The surface this binder covers is largely hydrophobic: the target's N-terminal helical stretch and a nearby loop, bordered by a patch of charged residues. The target is a protein tyrosine phosphatase from Hyphomicrobiales, and the binder is a 65-residue minibinder with two helices.

Target sequence: MAFLPATLMTGIHFSRIILTDNFHEVVPGQLYRSAQPSGADLSDYKSRYGIRTVVNLRGEGRSAWYREEAETTAREGLVLINFRMSAYRALTLEESRALVAILRDAPKPILIHCKSGADRTGLASVIYESQIAGKDEKTAERQLSIAFGHFAVPFLSSAYAMDESWKDFEATLDGLDQQPKT

Starting binder: LSDVQIFAILIAIHNELAIKEYEKEVKKKGSGKAVEEAKIELILTLAGSKITLKLFKKLKGNDPD

Backbone model:
Amino acid sequence: MAFLPATLMTGIHFSRIILTDNFHEVVPGQLYRSAQPSGADLSDYKSRYGIRTVVNLRGEGRSAWYREEAETTAREGLVLINFRMSAYRALTLEESRALVAILRDAPKPILIHCKSGADRTGLASVIYESQIAGKDEKTAERQLSIAFGHFAVPFLSSAYAMDESWKDFEATLDGLDQQPKT
Amino acid sequence: LSDVQIFAILIAIHNELAIKEYEKEVKKKGSGKAVEEAKIELILTLAGSKITLKLFKKLKGNDPD
Repeated sequence: MAFLPATLMTGIHFSRIILTDNFHEVVPGQLYRSAQPSGADLSDYKSRYGIRTVVNLRGEGRSAWYREEAETTAREGLVLINFRMSAYRALTLEESRALVAILRDAPKPILIHCKSGADRTGLASVIYESQIAGKDEKTAERQLSIAFGHFAVPFLSSAYAMDESWKDFEATLDGLDQQPKT
Repeated sequence: LSDVQIFAILIAIHNELAIKEYEKEVKKKGSGKAVEEAKIELILTLAGSKITLKLFKKLKGNDPD
């Protein structure tokens, strides 16, 4: 009778994600991830982790949350980079390469976020760990999982587009003859 | 289907399996302490599932993406 423990563990897990704004250290000193931060969150993250760049995967807009984010980053001297993604559409290879360039070139540490911090942020974190931090594929892929609130079933979930985006990009890297440096 | 819709389906399946497991205990033992404990566990599972679904909905947000 494992039904009650599974229910409780899942509920506790989701409660932690909500209460912490899904904030995690992806690569300490380099990349941090979260759900949509408030202005107060951004100030706190700068103070505690030395954040220098915010990568906004929701893109710029006219919403109150964006105006607050743009105002706070300007006031705090943070670099704000807007890179609009949909959680429900796979990135093109061009878009994936552009994201790599942004993450490679941006002043570190970076805070990267979307709305929930699970889907688009998960994909970007996989890409960072694989392409910039040099982590193995299986380690990097954990960033796009239920551990961070990403839940997708192949062929049924719209958010599986994030999983497809990674597989598409990964396939081009294999085709580019990724040899170990000697 | 949306992530919330799919998760709601999984919750419904989870709950149905929990109900059937309780019904097996009742059929096997009829009554007693073990049956009463299984009933309490079922009630808590069903209530917890509603809360867990609400938490998942909040985590994914009600706002447009």

All structures and binding effects here are computed, and only experiments could confirm them. Each variant is built on and compared with the incumbent, the best design so far. Edits always refer to the binder.

## Variant 1: F56L and K60R

Do F56L and K60R, both in helix 2, leave the binder's affinity intact?

Prediction: No, affinity drops sharply. Phe56 rests against target Phe14 and Phe151, whereas leucine reaches only Phe14. Arg60 keeps lysine's salt bridge to target Asp119 and adds a hydrogen bond to target Ser116. Lost aromatic packing is a plausible cause, though the edits are not tested separately.

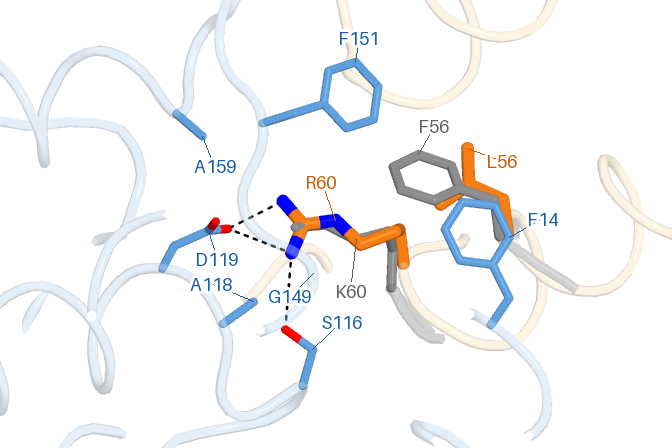
F56L and K60R near target Phe14, Ser116, Asp119 and Phe151, with old side chains gray, new ones orange and target residues blue. Dashes in these pictures mark polar contacts in a single prediction; some don't hold up in repeat predictions, and the text doesn't count them.

## Variant 2: L10P

Is binding preserved in the L10P variant?

Prediction: Preserved and improved. In helix 1, Leu10 lies against target Phe151, which proline only grazes. Elsewhere, binder Asp65 gains a salt bridge to target Arg58, and binder Leu1 loses a backbone hydrogen bond to target Leu156. Proline usually strains a helix, and the local contacts do not explain the gain. L10P is carried forward.

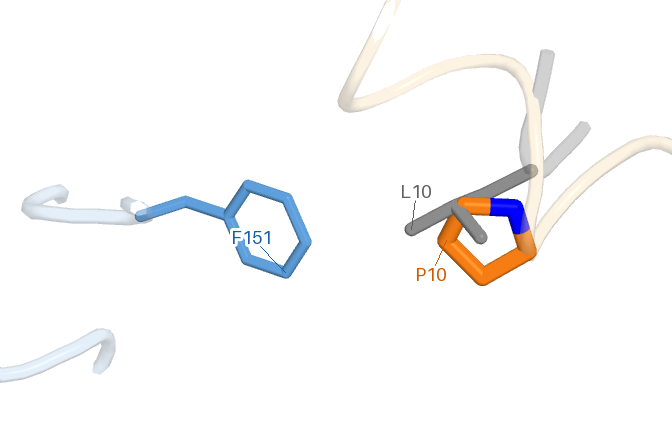
L10P beside target Phe151.

## Variant 3: G48V and L59H

Do G48V and L59H, in helix 2, weaken binding?

Prediction: No, they strengthen it. Gly48 hardly meets target Thr7 and Leu8, while valine supplies a side chain that fits against both. His59 keeps leucine's contacts with target Ile17, Ser116 and Gly149, adds target Phe14, and hydrogen-bonds to the Gly149 backbone. Either the filled gap or the new polar anchor could be responsible. Both edits join the incumbent.

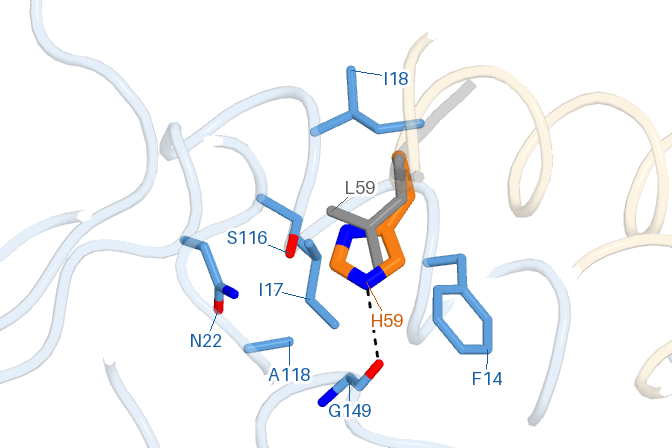
L59H among target Phe14, Ile17, Ser116 and Gly149.

## Variant 4: P10L

Is binding gained or reduced with P10L?

Prediction: Reduced. Restoring leucine restores its contact with target Phe151, and binder Ile6 now meets that ring too, but binder Asp3 loses its hydrogen bond to target Tyr88. The larger side chain may shift how the start of helix 1 sits. Pro10 stays.

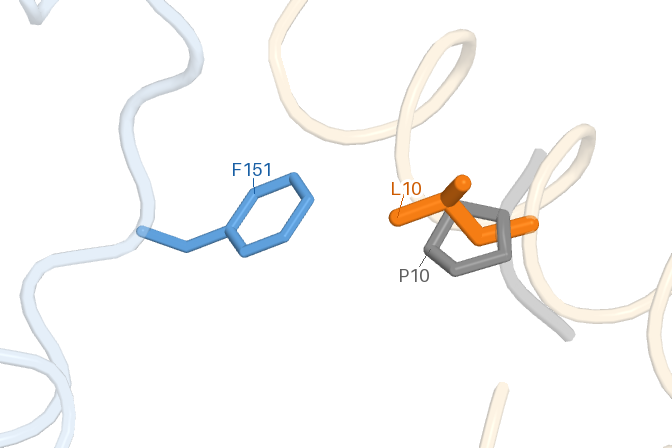
P10L beside target Phe151.

## Variant 5: G61W

Does G61W leave affinity intact?

Prediction: No, affinity falls steeply. Gly61, in the loop after helix 2, just brushes target Lys115. The tryptophan variant cannot be placed reliably on the target, so its contacts are unknown. The loop may need glycine's flexibility or small size.

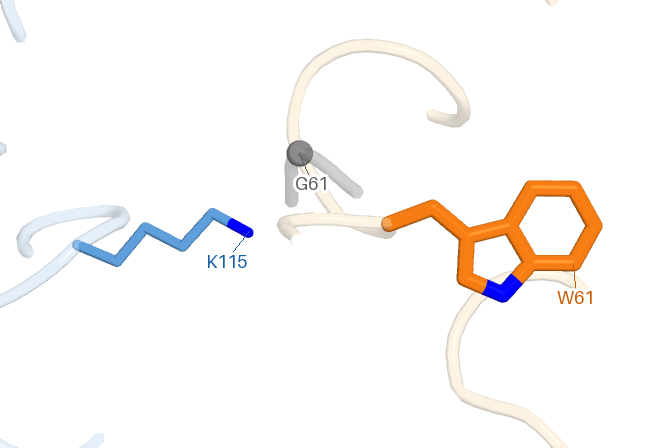
G61W near target Lys115, with the variant laid onto the earlier design's pose.

## Variant 6: I6V and K29N

Is binding preserved with I6V and K29N in helix 1?

Prediction: Yes, essentially preserved. Like isoleucine, Val6 contacts target Val153 and Leu156, but it trades target Ser157 for Phe151. Position 29 makes no lasting target contact with either side chain. The incumbent stands.

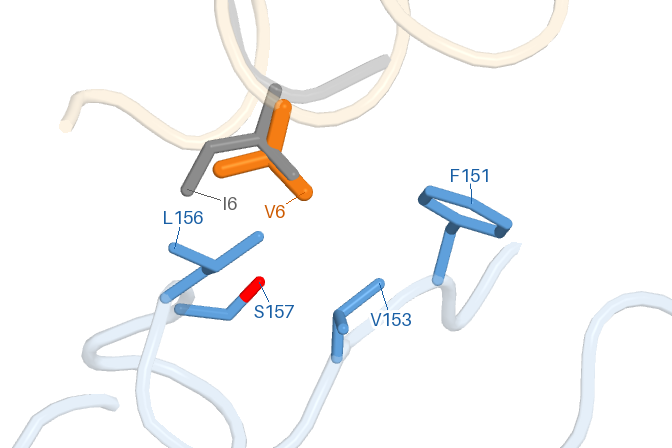
I6V among target Phe151, Val153, Leu156 and Ser157.

## Variant 7: T52Q and L55V

Do T52Q and L55V, in helix 2, weaken binding?

Prediction: Yes, greatly. Gln52 keeps threonine's contacts with target Thr10 and Gly11. Leu55 covers target Gly11, Ser15 and Ile18, while valine touches target Phe14 and Ile18. A shorter, beta-branched side chain may fit this helical face poorly, but glutamine could share the blame.

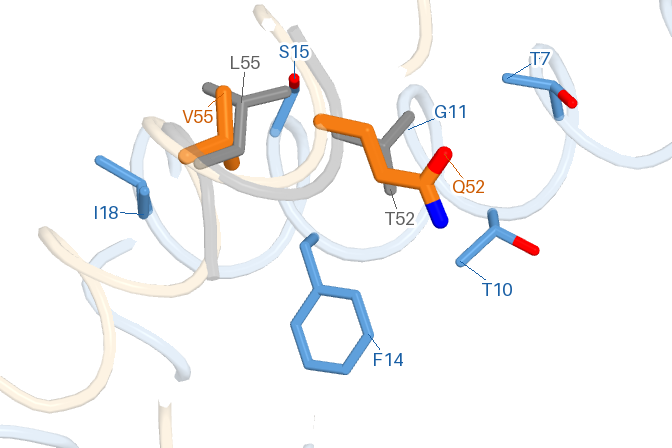
T52Q and L55V facing target Thr10, Gly11, Phe14, Ser15 and Ile18.

## Variant 8: E21V and K60P

Is binding gained or reduced with E21V and K60P?

Prediction: Greatly reduced. In the incumbent, Glu21 of helix 1 lies against target Met1 and Phe3, and Lys60 pairs with target Asp119. The variant has no dependable bound structure. Proline removes the positive charge and may distort the end of helix 2, though E21V may also contribute.

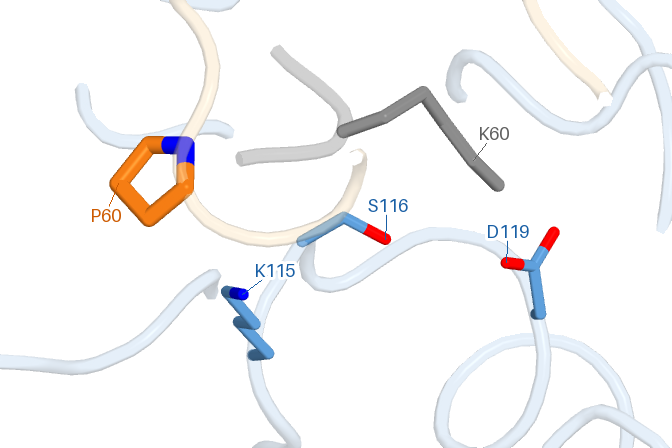
K60P near target Lys115, Ser116 and Asp119, with the variant laid onto the earlier design's pose.

## Variant 9: H59Y and G61Y

Do H59Y and G61Y leave affinity intact?

Prediction: No, affinity drops sharply. Tyr59 hydrogen-bonds to target Asn22 and the Ser116 backbone, but gives up histidine's contact with target Phe14 and its bond to target Gly149. Tyr61 finds no stable partner, and binder Thr45 loses its bond to the backbone of target Leu4. The larger ring at 59 may displace helix 2, or replacing Gly61 may again be costly.

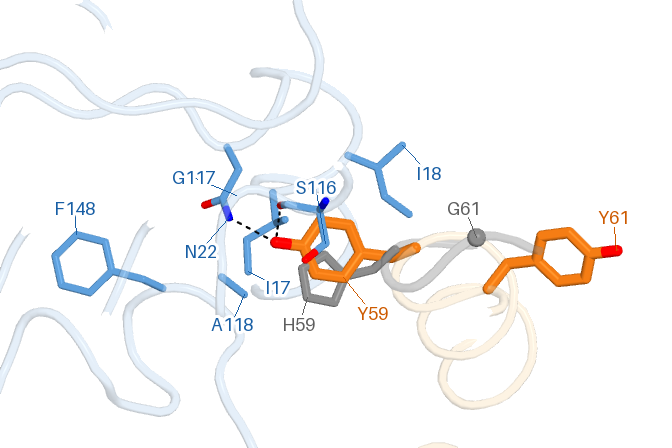
H59Y and G61Y with target Ile17, Ile18, Asn22, Ser116 and Ala118.

## Variant 10: L55Y and D63Q

Is binding preserved with L55Y and D63Q?

Prediction: No, it is much reduced. The incumbent's Leu55 sits over target Gly11, Ser15 and Ile18, and its loop residue Asp63 makes a backbone hydrogen bond to target Lys115. No trustworthy arrangement emerges for the variant. Tyrosine may be too bulky here, but its effect cannot be separated from that of D63Q.

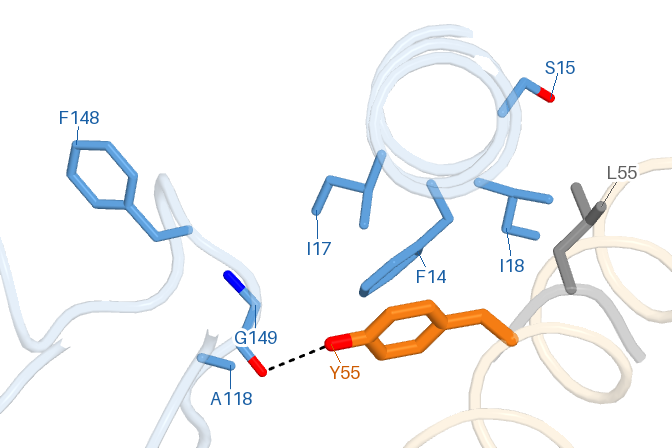
L55Y near target Phe14, Ser15, Ile17 and Ile18.

## Variant 11: I6V and T52V

Do I6V and T52V weaken binding?

Prediction: No, they strengthen it. Val6 keeps target Val153 and Leu156 but releases Ser157; Val52 keeps target Thr10 but releases Gly11. Binder Pro10 now settles against target Phe151, and binder His59 reaches target Ile18. Since I6V changes little alongside K29N, the likelier contributor is T52V, which swaps a hydroxyl for a methyl, though it is never tested alone. Both edits are carried forward.

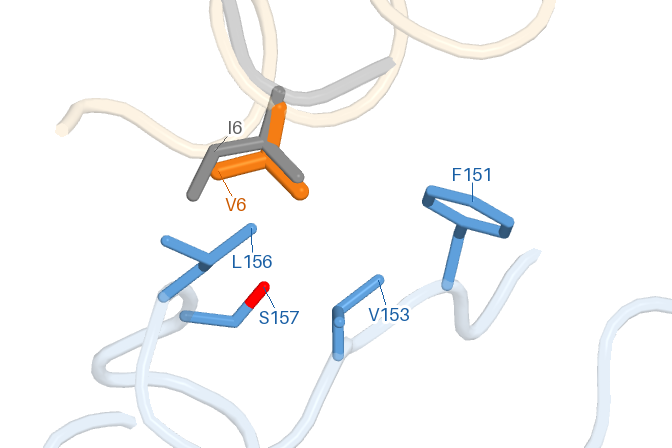
I6V beside target Phe151, Val153, Leu156 and Ser157.

## Variant 12: P10A

Is binding gained or reduced with P10A?

Prediction: Neither; it is about unchanged. Alanine largely loses proline's contact with target Phe151, while binder Leu1 gains a backbone hydrogen bond to target Ser158. This suggests that proline's advantage over leucine owes more to compactness than to its ring. Pro10 remains.

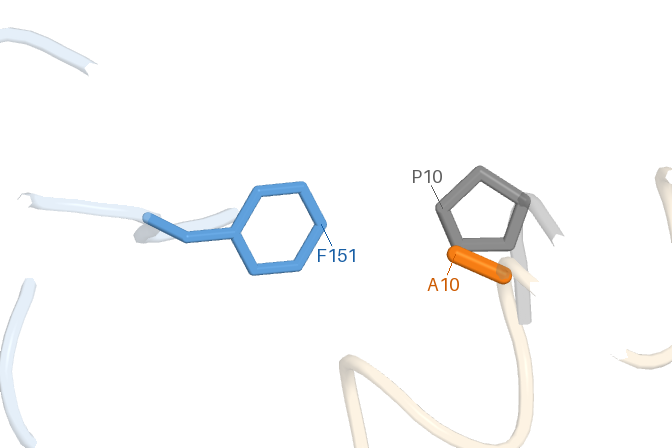
P10A beside target Phe151.

## Variant 13: A18V and E41W

Do A18V in helix 1 and E41W in helix 2 leave affinity intact?

Prediction: No, affinity falls steeply. Val18 contacts target Phe3, as alanine does, and Trp41 lies against target Met1 and Leu4, which glutamate scarcely reaches. However, binder Pro10 leaves target Phe151, and binder Asp3 exchanges target Tyr88 for backbone partners. Added bulk at one end of the interface may unseat the other.

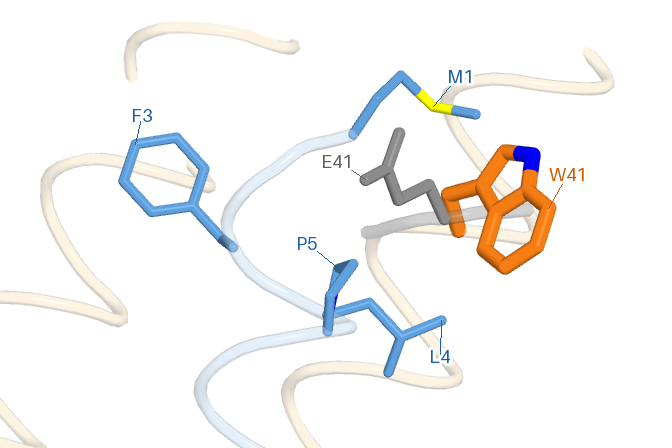
E41W near target Met1, Phe3, Leu4 and Pro5.

## Variant 14: V6I and P64D

Is binding preserved with V6I and P64D?

Prediction: Yes, essentially preserved. Ile6 regains target Ser157. In the binder's tail, Asp64 keeps proline's contact with target Tyr88 and adds a hydrogen bond to target Ser86. These extra contacts bring no evident benefit, and the incumbent stays.

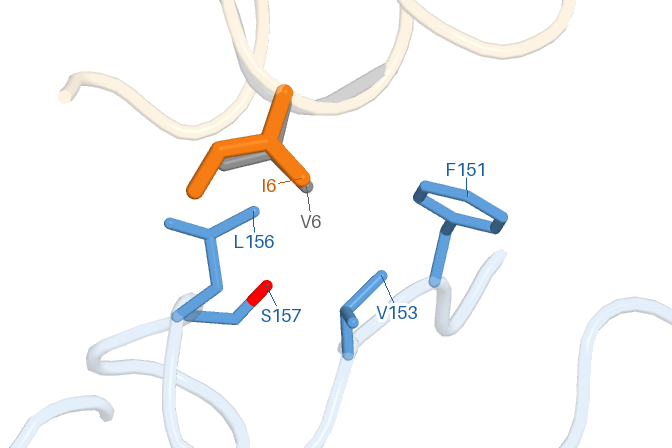
V6I among target Phe151, Val153, Leu156 and Ser157.

## Variant 15: A18I and L55I

Do A18I and L55I weaken binding?

Prediction: Yes, greatly. Binder Ile18 still meets target Phe3, but position 55 moves from target Gly11 and Ile18 to target Phe14. Binder His14 loses its hydrogen bond to target Thr7, and binder Pro10 leaves target Phe151. Crowding at 18 and altered branching at 55 are both plausible causes.

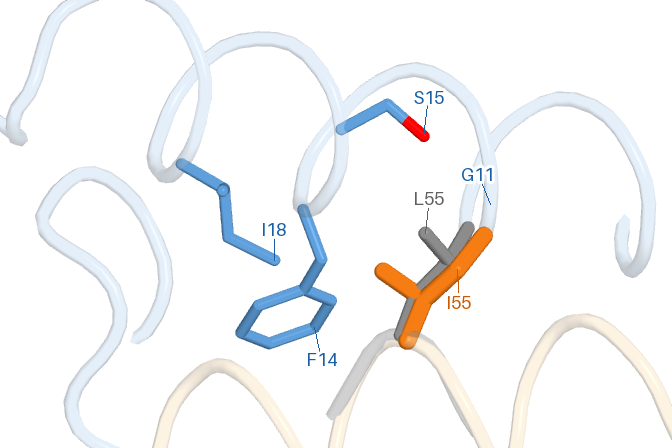
L55I facing target Gly11, Phe14, Ser15 and Ile18.

## Variant 16: I9M and P10V

Is binding gained or reduced with I9M and P10V?

Prediction: Neither; it stays about the same. Ile9 only skims target Leu156, and methionine makes no persistent contact. Val10 touches target Phe151 as proline does, consistent with this site accepting compact side chains. Neither edit is kept.

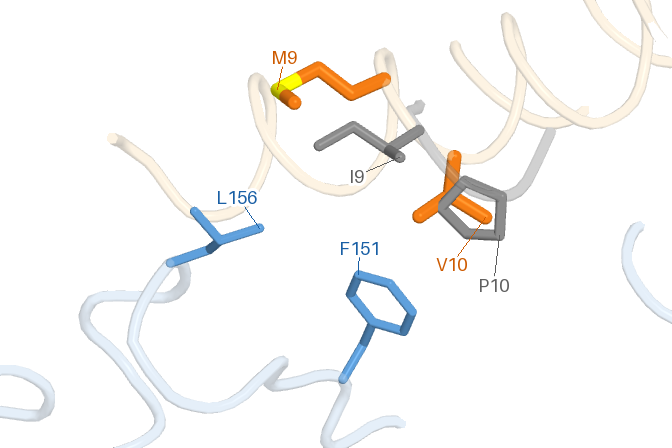
I9M and P10V near target Phe151 and Leu156.

## Variant 17: A18W

Does A18W leave affinity intact?

Prediction: No, affinity drops sharply. Tryptophan retains alanine's contact with target Phe3, but binder His14 loses its hydrogen bonds to target Thr7 and the Phe3 backbone. Binder Pro10 also parts from target Phe151. The large ring probably wedges helix 1 away from these partners.

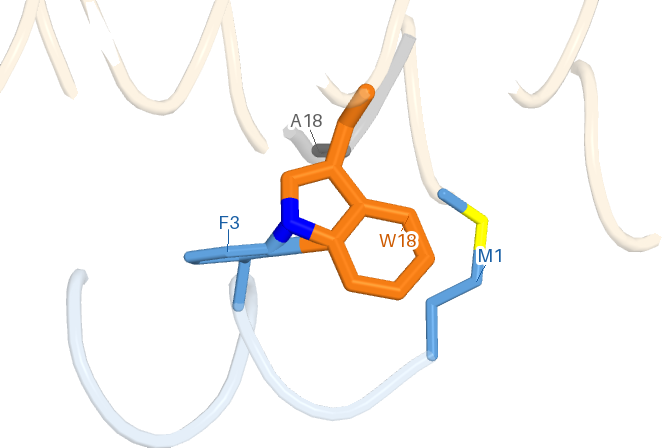
A18W beside target Met1 and Phe3.

## Variant 18: A18W and E21L

Is binding preserved when A18W comes with E21L?

Prediction: No, it is reduced. Trp18 touches target Phe3, but binder positions 17 and 21 no longer do. Binder His14 again loses target Thr7, and binder Pro10 loses target Phe151. His14 does keep its bond to the target Phe3 backbone, which may explain why the loss is milder than with A18W alone.

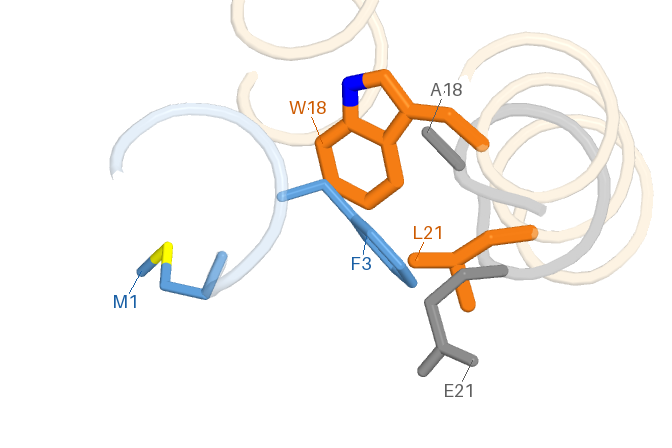
A18W and E21L beside target Met1 and Phe3.

## What this target wants

The best design is variant 11, which carries I6V, L10P, G48V, T52V and L59H and is predicted to bind far better than the starting binder.

Final sequence: LSDVQVFAIPIAIHNELAIKEYEKEVKKKGSGKAVEEAKIELILTLAVSKIVLKLFKKHKGNDPD

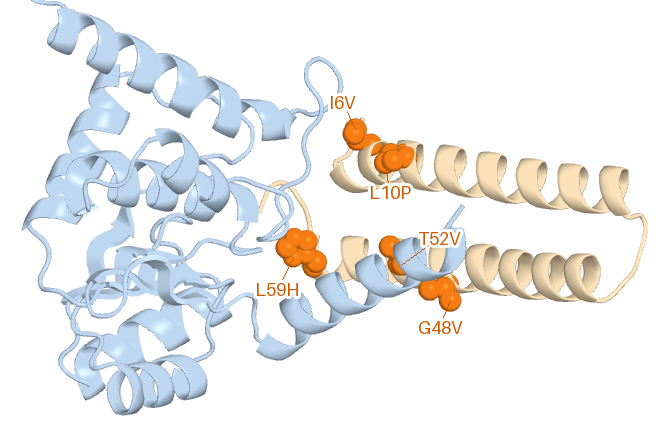
The final complex, with the target pale blue, the binder pale orange and side chains that differ from the start as orange spheres.

Along helix 1, the predictions favor compact side chains: valine or isoleucine at 6, proline, alanine or valine over leucine at 10, and alanine at 18. These appear to let binder Phe7 meet target Phe14 and Phe151 while binder His14 hydrogen-bonds to target Phe3 and Thr7.

Along helix 2, they favor valines at 48 and 52 and leucine at 55 against the target's N-terminal helix, phenylalanine at 56 against its aromatic pair, histidine at 59 to bond with target Gly149, and lysine at 60 opposite target Asp119. These preferences come from paired edits, so each is tentative. In the tail, the favored design keeps Gly61 and pairs Asp65 with target Arg120.

The clearest things to avoid are bulky side chains at 18 and 61, where tryptophan alone causes a large predicted loss. Every variant that replaces Leu55, Phe56 or Lys60 also fares much worse, so the predictions favor leaving those in place.